Editing a nanobody against the thioesterase THEM4

The surface this nanobody covered on THEM4, an acyl-coenzyme A thioesterase from Actinocorallia, was a patchwork of helices, strands and loops. At its centre, a helix ended in a glycine-containing loop. Strands bearing isoleucine and arginine lay to one side, and another largely hydrophobic patch to the other.

Target sequence: MTTALPPTIRPQDRSFLGEEQVAVRARLAEEVRALIDAVVLTDVPDAEIAEITGQVRALTDRLGAARLGAAPMADTPIDGLIASGMSRQLGNPVTGVLNPVAPPIPFEALPDGSVRSVFTLDEPYEGPPGLVHGGISAAIFDQVLGMTAGMSGVPGFTATLELRYRRPTPLRVPLTLKARITRREGRKCWADGEITTPDGRVTVEATAMFVTPRHLLAEEADEAQEQRTS

Starting nanobody: QVQLVESGGGLVQSGDSLRLSCTASGRTFMIGAMGWYRQAPGKRRELVADILLSGLSNYADSVKGRFTISRDNTKDTVYLQMNSLKPEDTAVYYCNAISGFDFRPYWGKGTQVTVSS

A model of the two together, with the target as the first chain:
């Protein structure tokens, strides 16, 4: 039984990175995020685009000279990793500080186990003109509500995710996400969340239900261990 | 390196009350759920009650209305108030804490509760 692993860890060997290694690599990821924004919005001449394409290909080849078999994880809880919104899954597409696909969404756990995040989304996340793509909002809620459940001690996989799109979610303004756990029944856990604009109006609401796998239940893990030793 | 220290067990008579407490120390990460499990001789260890950081709690059916779980997040301490104790409640009671970081469970060494007729 894989009783000590978070529910999102797969049965693969993964590299675990310390704070300093994460910081070095996070600087690269930030530069690549700036590059992605530039690619989406550039109006430089086509001849420059062709030259830049070659340069980007050379960087890609260089980074690919040595490859991990799976995305790395944070080594241990270092004060501030989770409290700073940093995901242990460094390659996560929503929160991963080492994944340029992620914004990344910061993650602040409050003492009562609720979560608050303030973030701004730019043109790489555009759906309707000037607005955040509704599917991006769904991905953000899936990850943040799931992390809220996990941090509360009830990790699980998404079984349902229901969104209500109340108002358009604008690009390039600070958005606030709040999330909390609202209900538990057996292996099931429900979390609610909302995104608000600076004027306090809700743009998107979400409710998710997560199911804790049996092998992550403390009782199930101990029962297997005890039977083997009795 | 998290350590859980239980207290409050003992021998009591049917109908009596006991209050268990458990304090976590040595943590470098957020403690998510805290709770109590129990194991009677020849029985499986079973959940008695647990409680999330938010105060949201859950109880085994056999203890609902008799037991109350609470926690003090500033002290990383969980309490179990056990009222109207029955001989069937006789067991070793184990404190449990779940890491909010990697979801690993941590266990106390257990405290004996014995309820005589």
């Amino acid at each position: 039984m894989t009783t000590a692993l978070p529910p999102t860890i797969r049965p693969q060997d993964r590299s675990f990175l310390g704070e300093e290694q994460v910081a070095v690599r996070a600087r690269l990821a930030e530069e690549v995020r700036a590059l992605i924004d530039a690619v989406v919005l550039t109006d430089v001449p086509d001849a420059e685009i062709a030259e830049i394409t070659g340069q980007v290909r050379a960087l890609t080849d260089r980074l690919g000279a040595a490859r991990l078999g799976a995305a790395p994880m944070a080594d241990t809880p270092i004060d501030g990793l989770i409290a700073s919104g940093m995901s242990r899954q460094l390659g996560n597409p929503v929160t991963g500080v080492l994944n340029p696909v992620a914004p990344p969404i910061p993650f602040e756990a409050l003492p009562d186990g609720s979560v608050r995040s303030v973030f701004t989304l730019d043109e790489p996340y555009e759906g309707p003109p000037g607005l955040v793509h509704g599917g991006i909002s769904a991905a953000i809620f899936d990850q943040v509500l799931g992390m809220t459940a996990g941090m509360s001690g009830v990790p699980g996989f998404t079984a349902t995710l229901e969104l209500r799109y109340r108002r358009p979610t604008p690009l390039r303004v600070p958005l606030t996400l709040k999330a909390r756990i609202t209900r538990r029944e057996g292996r099931k856990c429900w979390a609610d969340g909302e995104i608000t604009t600076p004027d306090g109006r809700v743009t998107v609401e979400a409710t998710a239900m997560f199911v804790t796998p049996r092998h992550l239940l403390a009782e199930e893990a101990d029962e297997a261990q005890e039977q083997r030793t009795s | 390196q998290v350590q859980l220290v239980e207290s409050g067990g003992g021998l009591v008579q049917s109908g009596d009350s006991l209050r268990l407490s458990c304090t976590a120390s040595g943590r470098t990460f957020m403690i998510g759920a805290m709770g109590w499990y129990r194991q009677a001789p020849g029985k499986r260890r079973e959940l008695v009650a647990d409680i999330l950081l938010s105060g949201l709690s859950n109880y085994a059916d056999s203890v609902k209305g008799r037991f109350t779980i609470s926690r003090d997040n500033t002290k990383d301490t969980v309490y179990l108030q056990m009222n109207s104790l029955k001989p069937e409640d006789t067991a070793v009671y184990y404190c449990n804490a779940i890491s909010g970081f990697d979801f690993r469970p941590y266990w106390g060494k257990g405290t004996q509760v014995t309820v005589s007729s």

Every structure and binding outcome here was computed, and none was measured. Residues are numbered sequentially along each chain, rather than by an antibody scheme. Each variant was compared with the parent sequence, meaning the best design up to that point.

1. D102N removed the charge from the binder's Asp102, a CDR3 residue that only grazed target Pro6 and Arg88. The result was a predicted loss. Asn102 brushed target Pro7 and Ile78, the pose shifted, and the backbone hydrogen bond between binder Ala33 and target Ser152 disappeared. Even with so little contact, the aspartate may have helped position the loop.

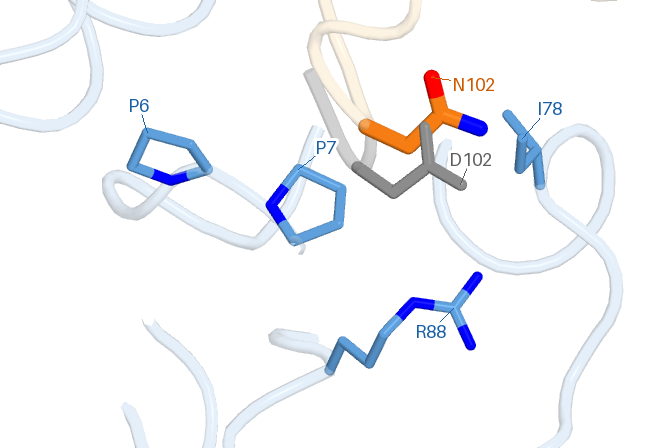
D102N beside target Pro6, Pro7, Ile78 and Arg88, with the old side chain in gray, the new one in orange and target residues in blue. Only one of the repeated predictions is pictured each time, with dashes for its possible hydrogen bonds; a bond that most other predictions lack is treated as absent in the text.

2. S54A+D102N paired the same edit with one in CDR2, where the binder's Ser54 made a backbone-to-backbone hydrogen bond with target Asp112. This was predicted to be severely damaging, and the nanobody could not be placed reliably. The loss exceeded that of D102N alone, suggesting that alanine added harm in this background. Alanine can make the same backbone bond, so the missing polar side chain may have mattered.

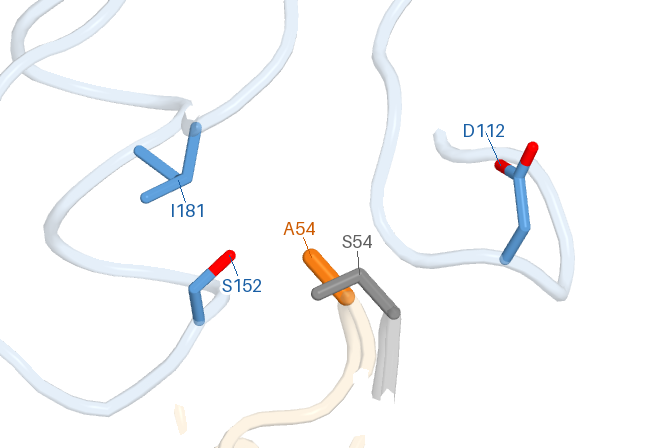
The S54A edit, with target Asp112, Ser152 and Ile181.

3. G100D put an acidic side chain on the binder's Gly100, which lay in CDR3, lightly touching target Gly150 and Met151. The variant was expected to be a much weaker binder. No dependable pose emerged. A plausible reading is that the loop ran too close to the target's helix end to accommodate a side chain.

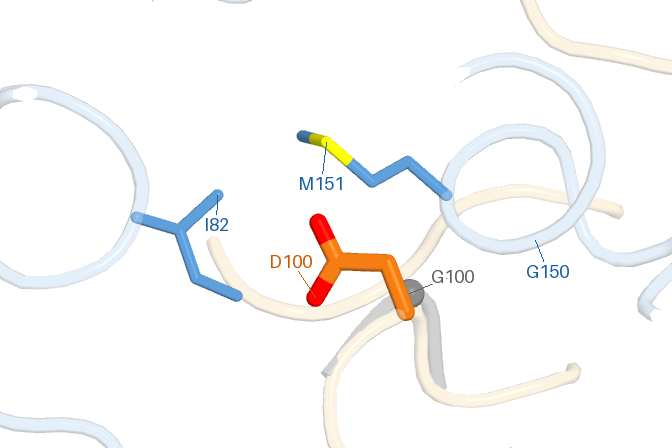
G100D laid onto the earlier design's pose, near target Ile82, Gly150 and Met151.

4. D102E lengthened the binder's Asp102, with its faint contacts to target Pro6 and Arg88, while keeping the charge. A predicted loss followed. Glu102 rested against target Ile78 in a shifted pose, and binder Phe101 traded target Thr76 and Arg88 for Ile78 and Met151. Since asparagine had also fallen short, the loop may have depended on both the length and the charge of aspartate.

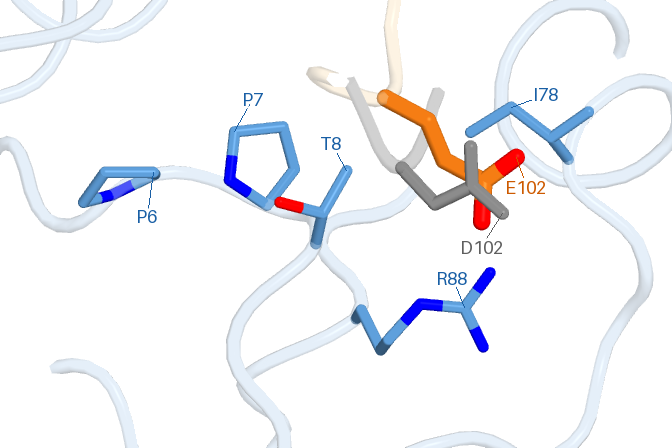
D102E among target Pro6, Pro7, Thr8, Ile78 and Arg88.

5. G32D replaced the binder's Gly32 in CDR1, which skimmed target Met151, Ser152 and Gly153. The edit was predicted to be highly damaging, leaving no trustworthy pose. Binder Ala33, next door, bonded to the target backbone in the parent sequence, and an aspartate probably obstructed that close approach.

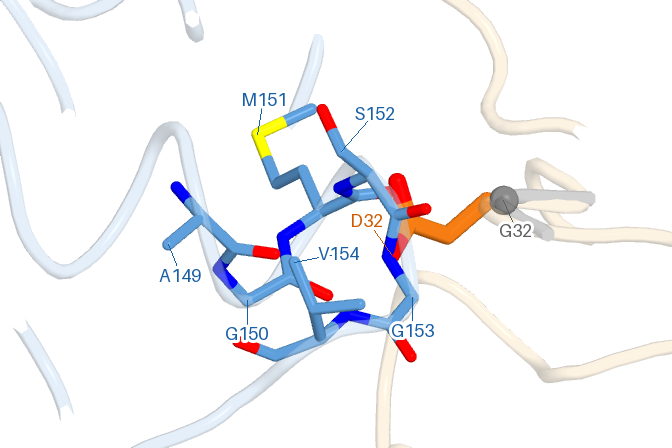
G32D laid onto the earlier design's pose, against the target stretch from Ala149 to Val154.

6. F29E exchanged a CDR1 aromatic for an acid, at a position with no consistent target contact. This variant was expected to be a weaker binder. Glu29 found no steady partner either, but the pose moved and binder Ala33 lost its backbone bond to target Ser152. Direct contacts did not explain this, though the phenylalanine may have supported the shape of CDR1.

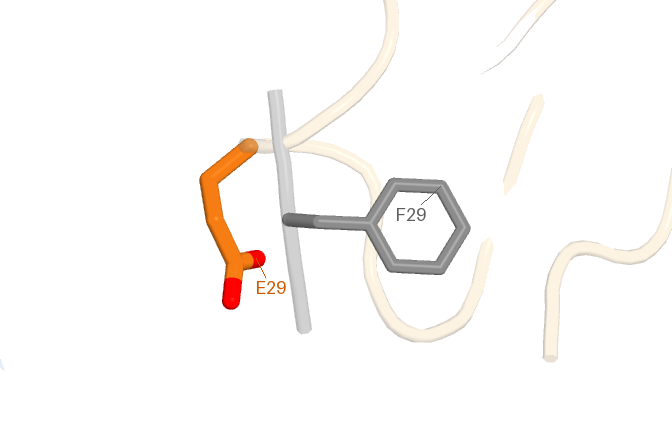
F29E, with the old binder laid onto the new pose and no target residue close enough to draw.

7. L53K placed a positive charge in CDR2, where the binder's Leu53 lay against target Gly113. It brought a predicted gain and became the parent sequence. Lys53 touched both Gly113 and Asp112 of the target. As the pose shifted, binder Phe29, Leu52 and Phe101 reached target Asp79, Ile181 and Ile78, respectively, while giving up some earlier contacts. Lysine plausibly suited the acidic loop better than leucine, although no salt bridge appeared.

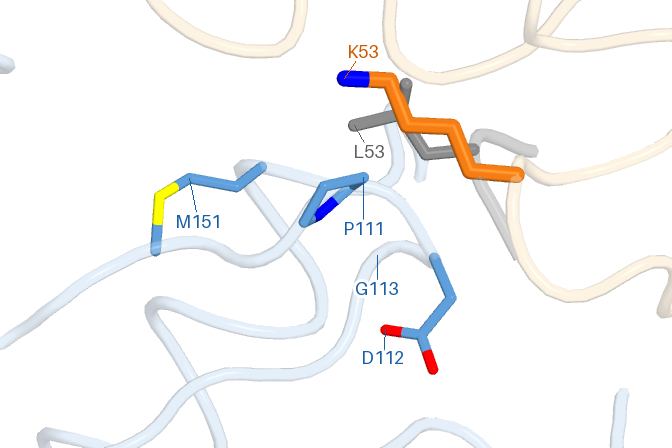
L53K near target Pro111, Asp112, Gly113 and Met151.

8. L52I moved the branch point of the binder's Leu52, a CDR2 side chain nestled against target Ser152, Ile181 and Arg184. The edit was predicted to be advantageous and was carried forward. Ile52 kept the same partners, while binder Lys53 slipped away from target Asp112. No new contact accounted for the gain, but the more constrained isoleucine may have fitted the site better.

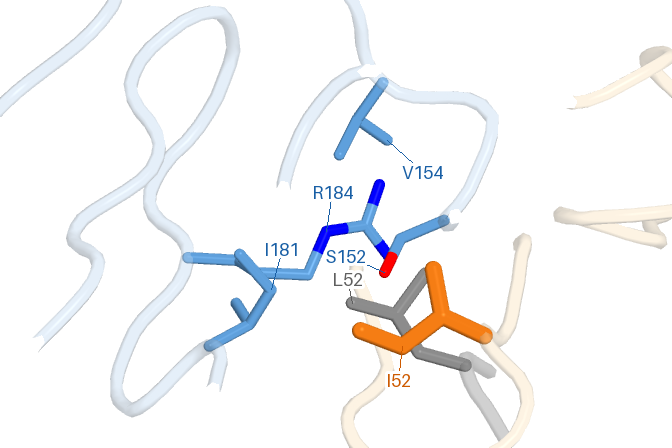
L52I with target Ser152, Val154, Ile181 and Arg184.

9. S54N gave an amide to the binder's Ser54, which by now had only slight contact with target Asp112. The variant was expected to be a stronger binder, so it took over as the parent sequence. Asn54 formed a hydrogen bond with the backbone of target Ile181, and binder Leu56 gained contact with target Arg183. The longer polar side chain probably tied CDR2 to the strand in a way that neither serine nor alanine could.

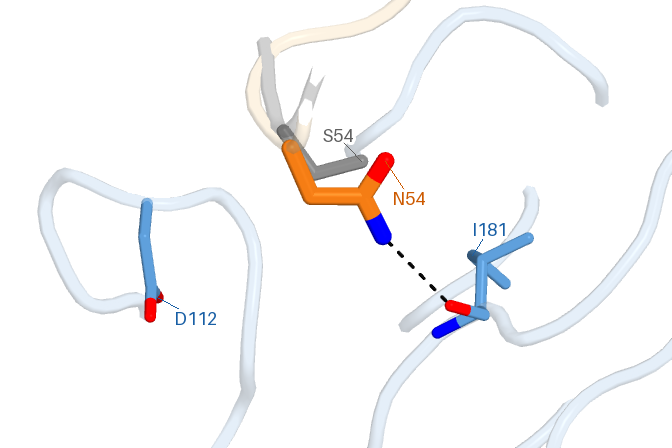
S54N alongside target Asp112 and Ile181.

10. F103Y added a hydroxyl to the binder's Phe103, the CDR3 ring lying on target Gly150 and Pro155. The edit was predicted to be tolerated, with no clear change, and was not kept. Tyr103 held the same contacts, and elsewhere binder Tyr37 gained a hydrogen bond to target Glu219. The ring, common to both residues, seemed to do the work.

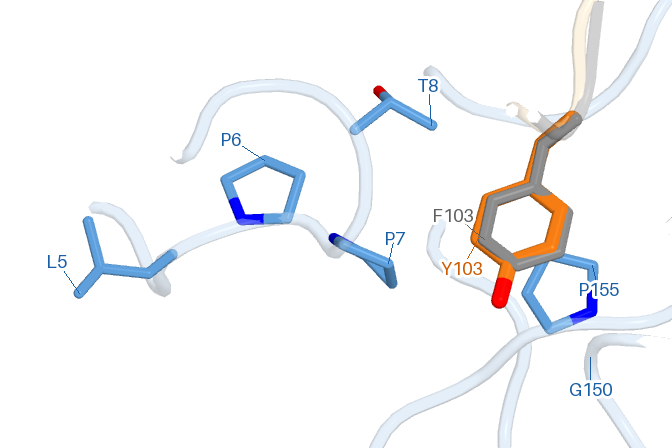
F103Y near target Gly150, Pro155 and the stretch from Leu5 to Thr8.

11. V replaced F in CDR3 with F101V, shrinking a binder side chain that spanned target Ile78, Ile82 and Met151. Predicted binding stayed about level, and the parent sequence stood. Val101 retained only Ile78. Binder Phe29 lost target Ile82, while binder Lys53 regained target Asp112. A smaller hydrophobic contact was apparently enough here.

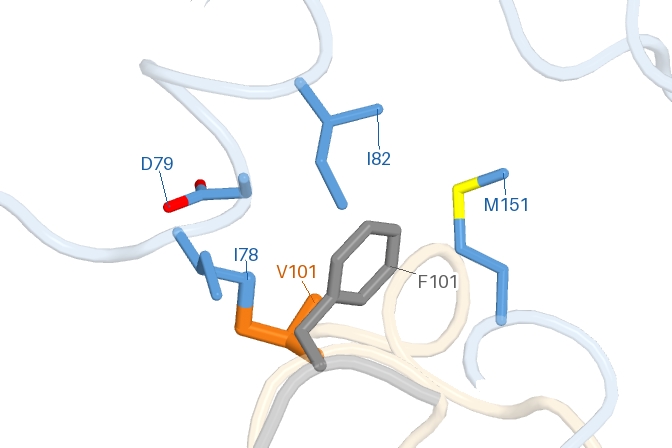
F101V facing target Ile78, Asp79, Ile82 and Met151.

12. G100L introduced a hydrophobic side chain where the binder's Gly100 just brushed target Gly150, Met151 and Gly153. The outcome was a large predicted loss. Leu100 pressed against Met151 and the pose shifted. Binder Arg44 gained a salt bridge to target Asp222, but binder Tyr37 left target Ala218 and Glu219. With leucine faring as poorly as aspartate, crowding looked a likelier cause than charge.

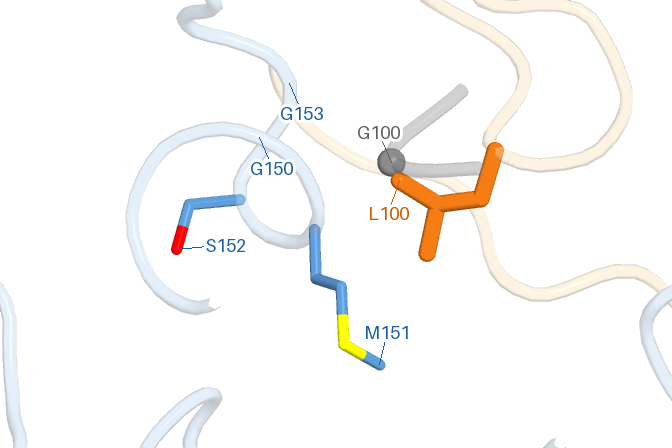
G100L beside target Gly150, Met151, Ser152 and Gly153.

13. A33K+F101Y altered CDR1 and CDR3 together. The binder's Ala33 bonded through its backbone to target Ser152 and touched Gly153, while its Phe101 covered target Ile78, Ile82 and Met151. The pair produced a predicted gain, and both edits entered the parent sequence. Tyr101 kept the same partners. Lys33 preserved alanine's contacts, added a hydrogen bond to the Gly153 backbone and reached target Val154, despite lying near the like charge of target Arg184. Those additions may have helped, but neither edit was tried alone, so the credit could not be assigned.

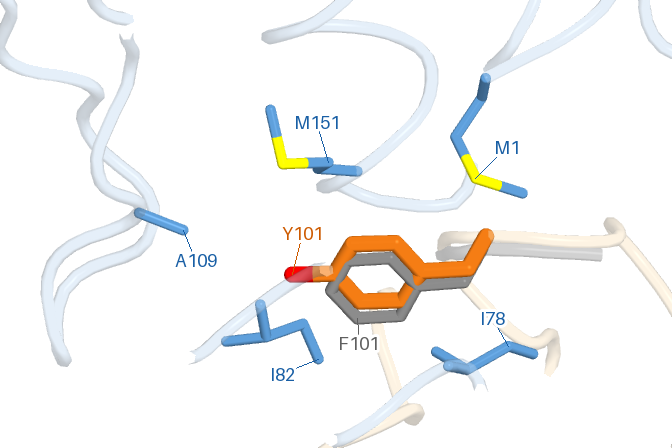
The F101Y edit, with target Met1, Ile78, Ile82, Ala109 and Met151.

14. G100Y put a ring on the binder's Gly100, which now made a backbone-to-backbone hydrogen bond with target Met151. It was predicted to be damaging. Tyr100 touched target Ile82, Gly150 and Met151, but the backbone bond was gone. Binder Lys33, Ile98 and Tyr101 also lost target Val154, Gly153 and Ile82, respectively. The ring seemed to make room for itself at its neighbours' expense.

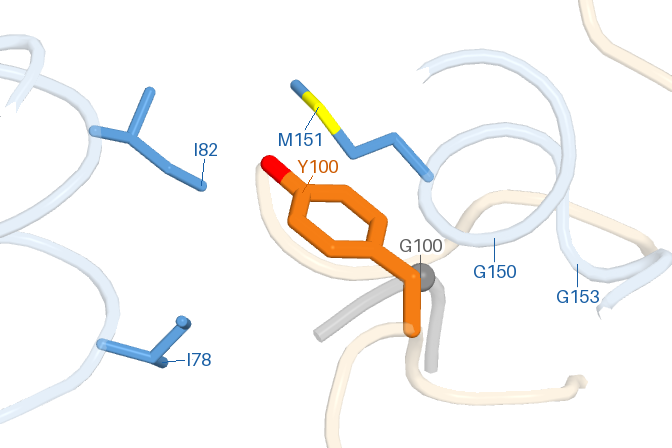
G100Y among target Ile78, Ile82, Gly150, Met151 and Gly153.

15. G100R gave a long, basic side chain to the same binder glycine, whose backbone was paired with target Met151. The variant was expected to be a far weaker binder. Arg100 lay against Met151 and hydrogen-bonded to its backbone, while binder Lys53 lost target Gly113. These modest changes did not explain the size of the loss, though it fitted a site that favored glycine's small size or backbone freedom.

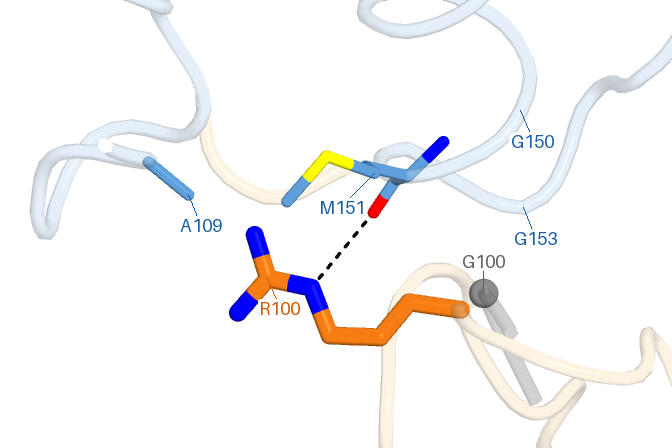
G100R near target Ala109, Gly150, Met151 and Gly153.

The best design overall came from variant 13 and carried A33K+L52I+L53K+S54N+F101Y. It was expected to be a far stronger binder than the starting nanobody, and its interface was modelled with confidence.

Final nanobody: QVQLVESGGGLVQSGDSLRLSCTASGRTFMIGKMGWYRQAPGKRRELVADIIKNGLSNYADSVKGRFTISRDNTKDTVYLQMNSLKPEDTAVYYCNAISGYDFRPYWGKGTQVTVSS

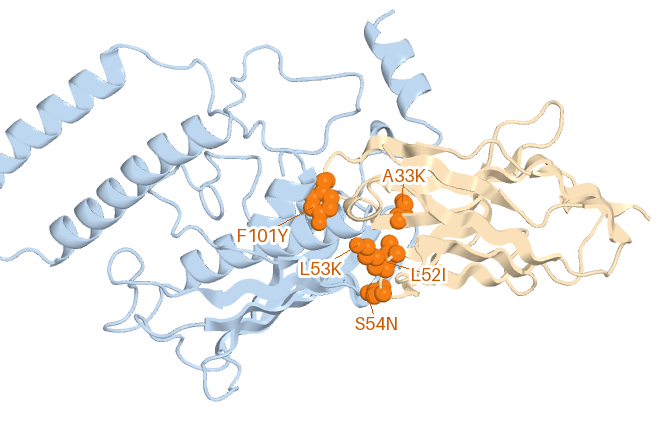
The whole final complex, with the target in pale blue, the binder in pale orange and the side chains that differ from the start as orange spheres.

What the predictions favored, above all, was a close fit along the target's Gly150 to Pro155. Binder Lys33 and Gly100 made backbone hydrogen bonds there, with Ile98 and an aromatic ring at 103 resting alongside. Against the target strand from Ile181 to Arg184, they favored a branched hydrophobic isoleucine at binder position 52 and a hydrogen-bonding asparagine at 54, with lysine at 53 facing the nearby Asp112 loop. Binder Leu56 and the salt bridge from binder Asp50 to target Arg184 also served this side, though neither was varied.

The target's Ile78 and Ile82 patch met the binder's Phe29 and Tyr101, and position 101 accepted either a ring or a smaller hydrophobic side chain. At the edges, binder Arg27 and Arg44, also unvaried, formed salt bridges with target Asp79 and Glu223. The predictions argued against every side chain tried at binder position 100, acids at 29 and 32, asparagine or glutamate in place of Asp102, and probably alanine at 54. Light contact with the target was no sign that a position was free to change.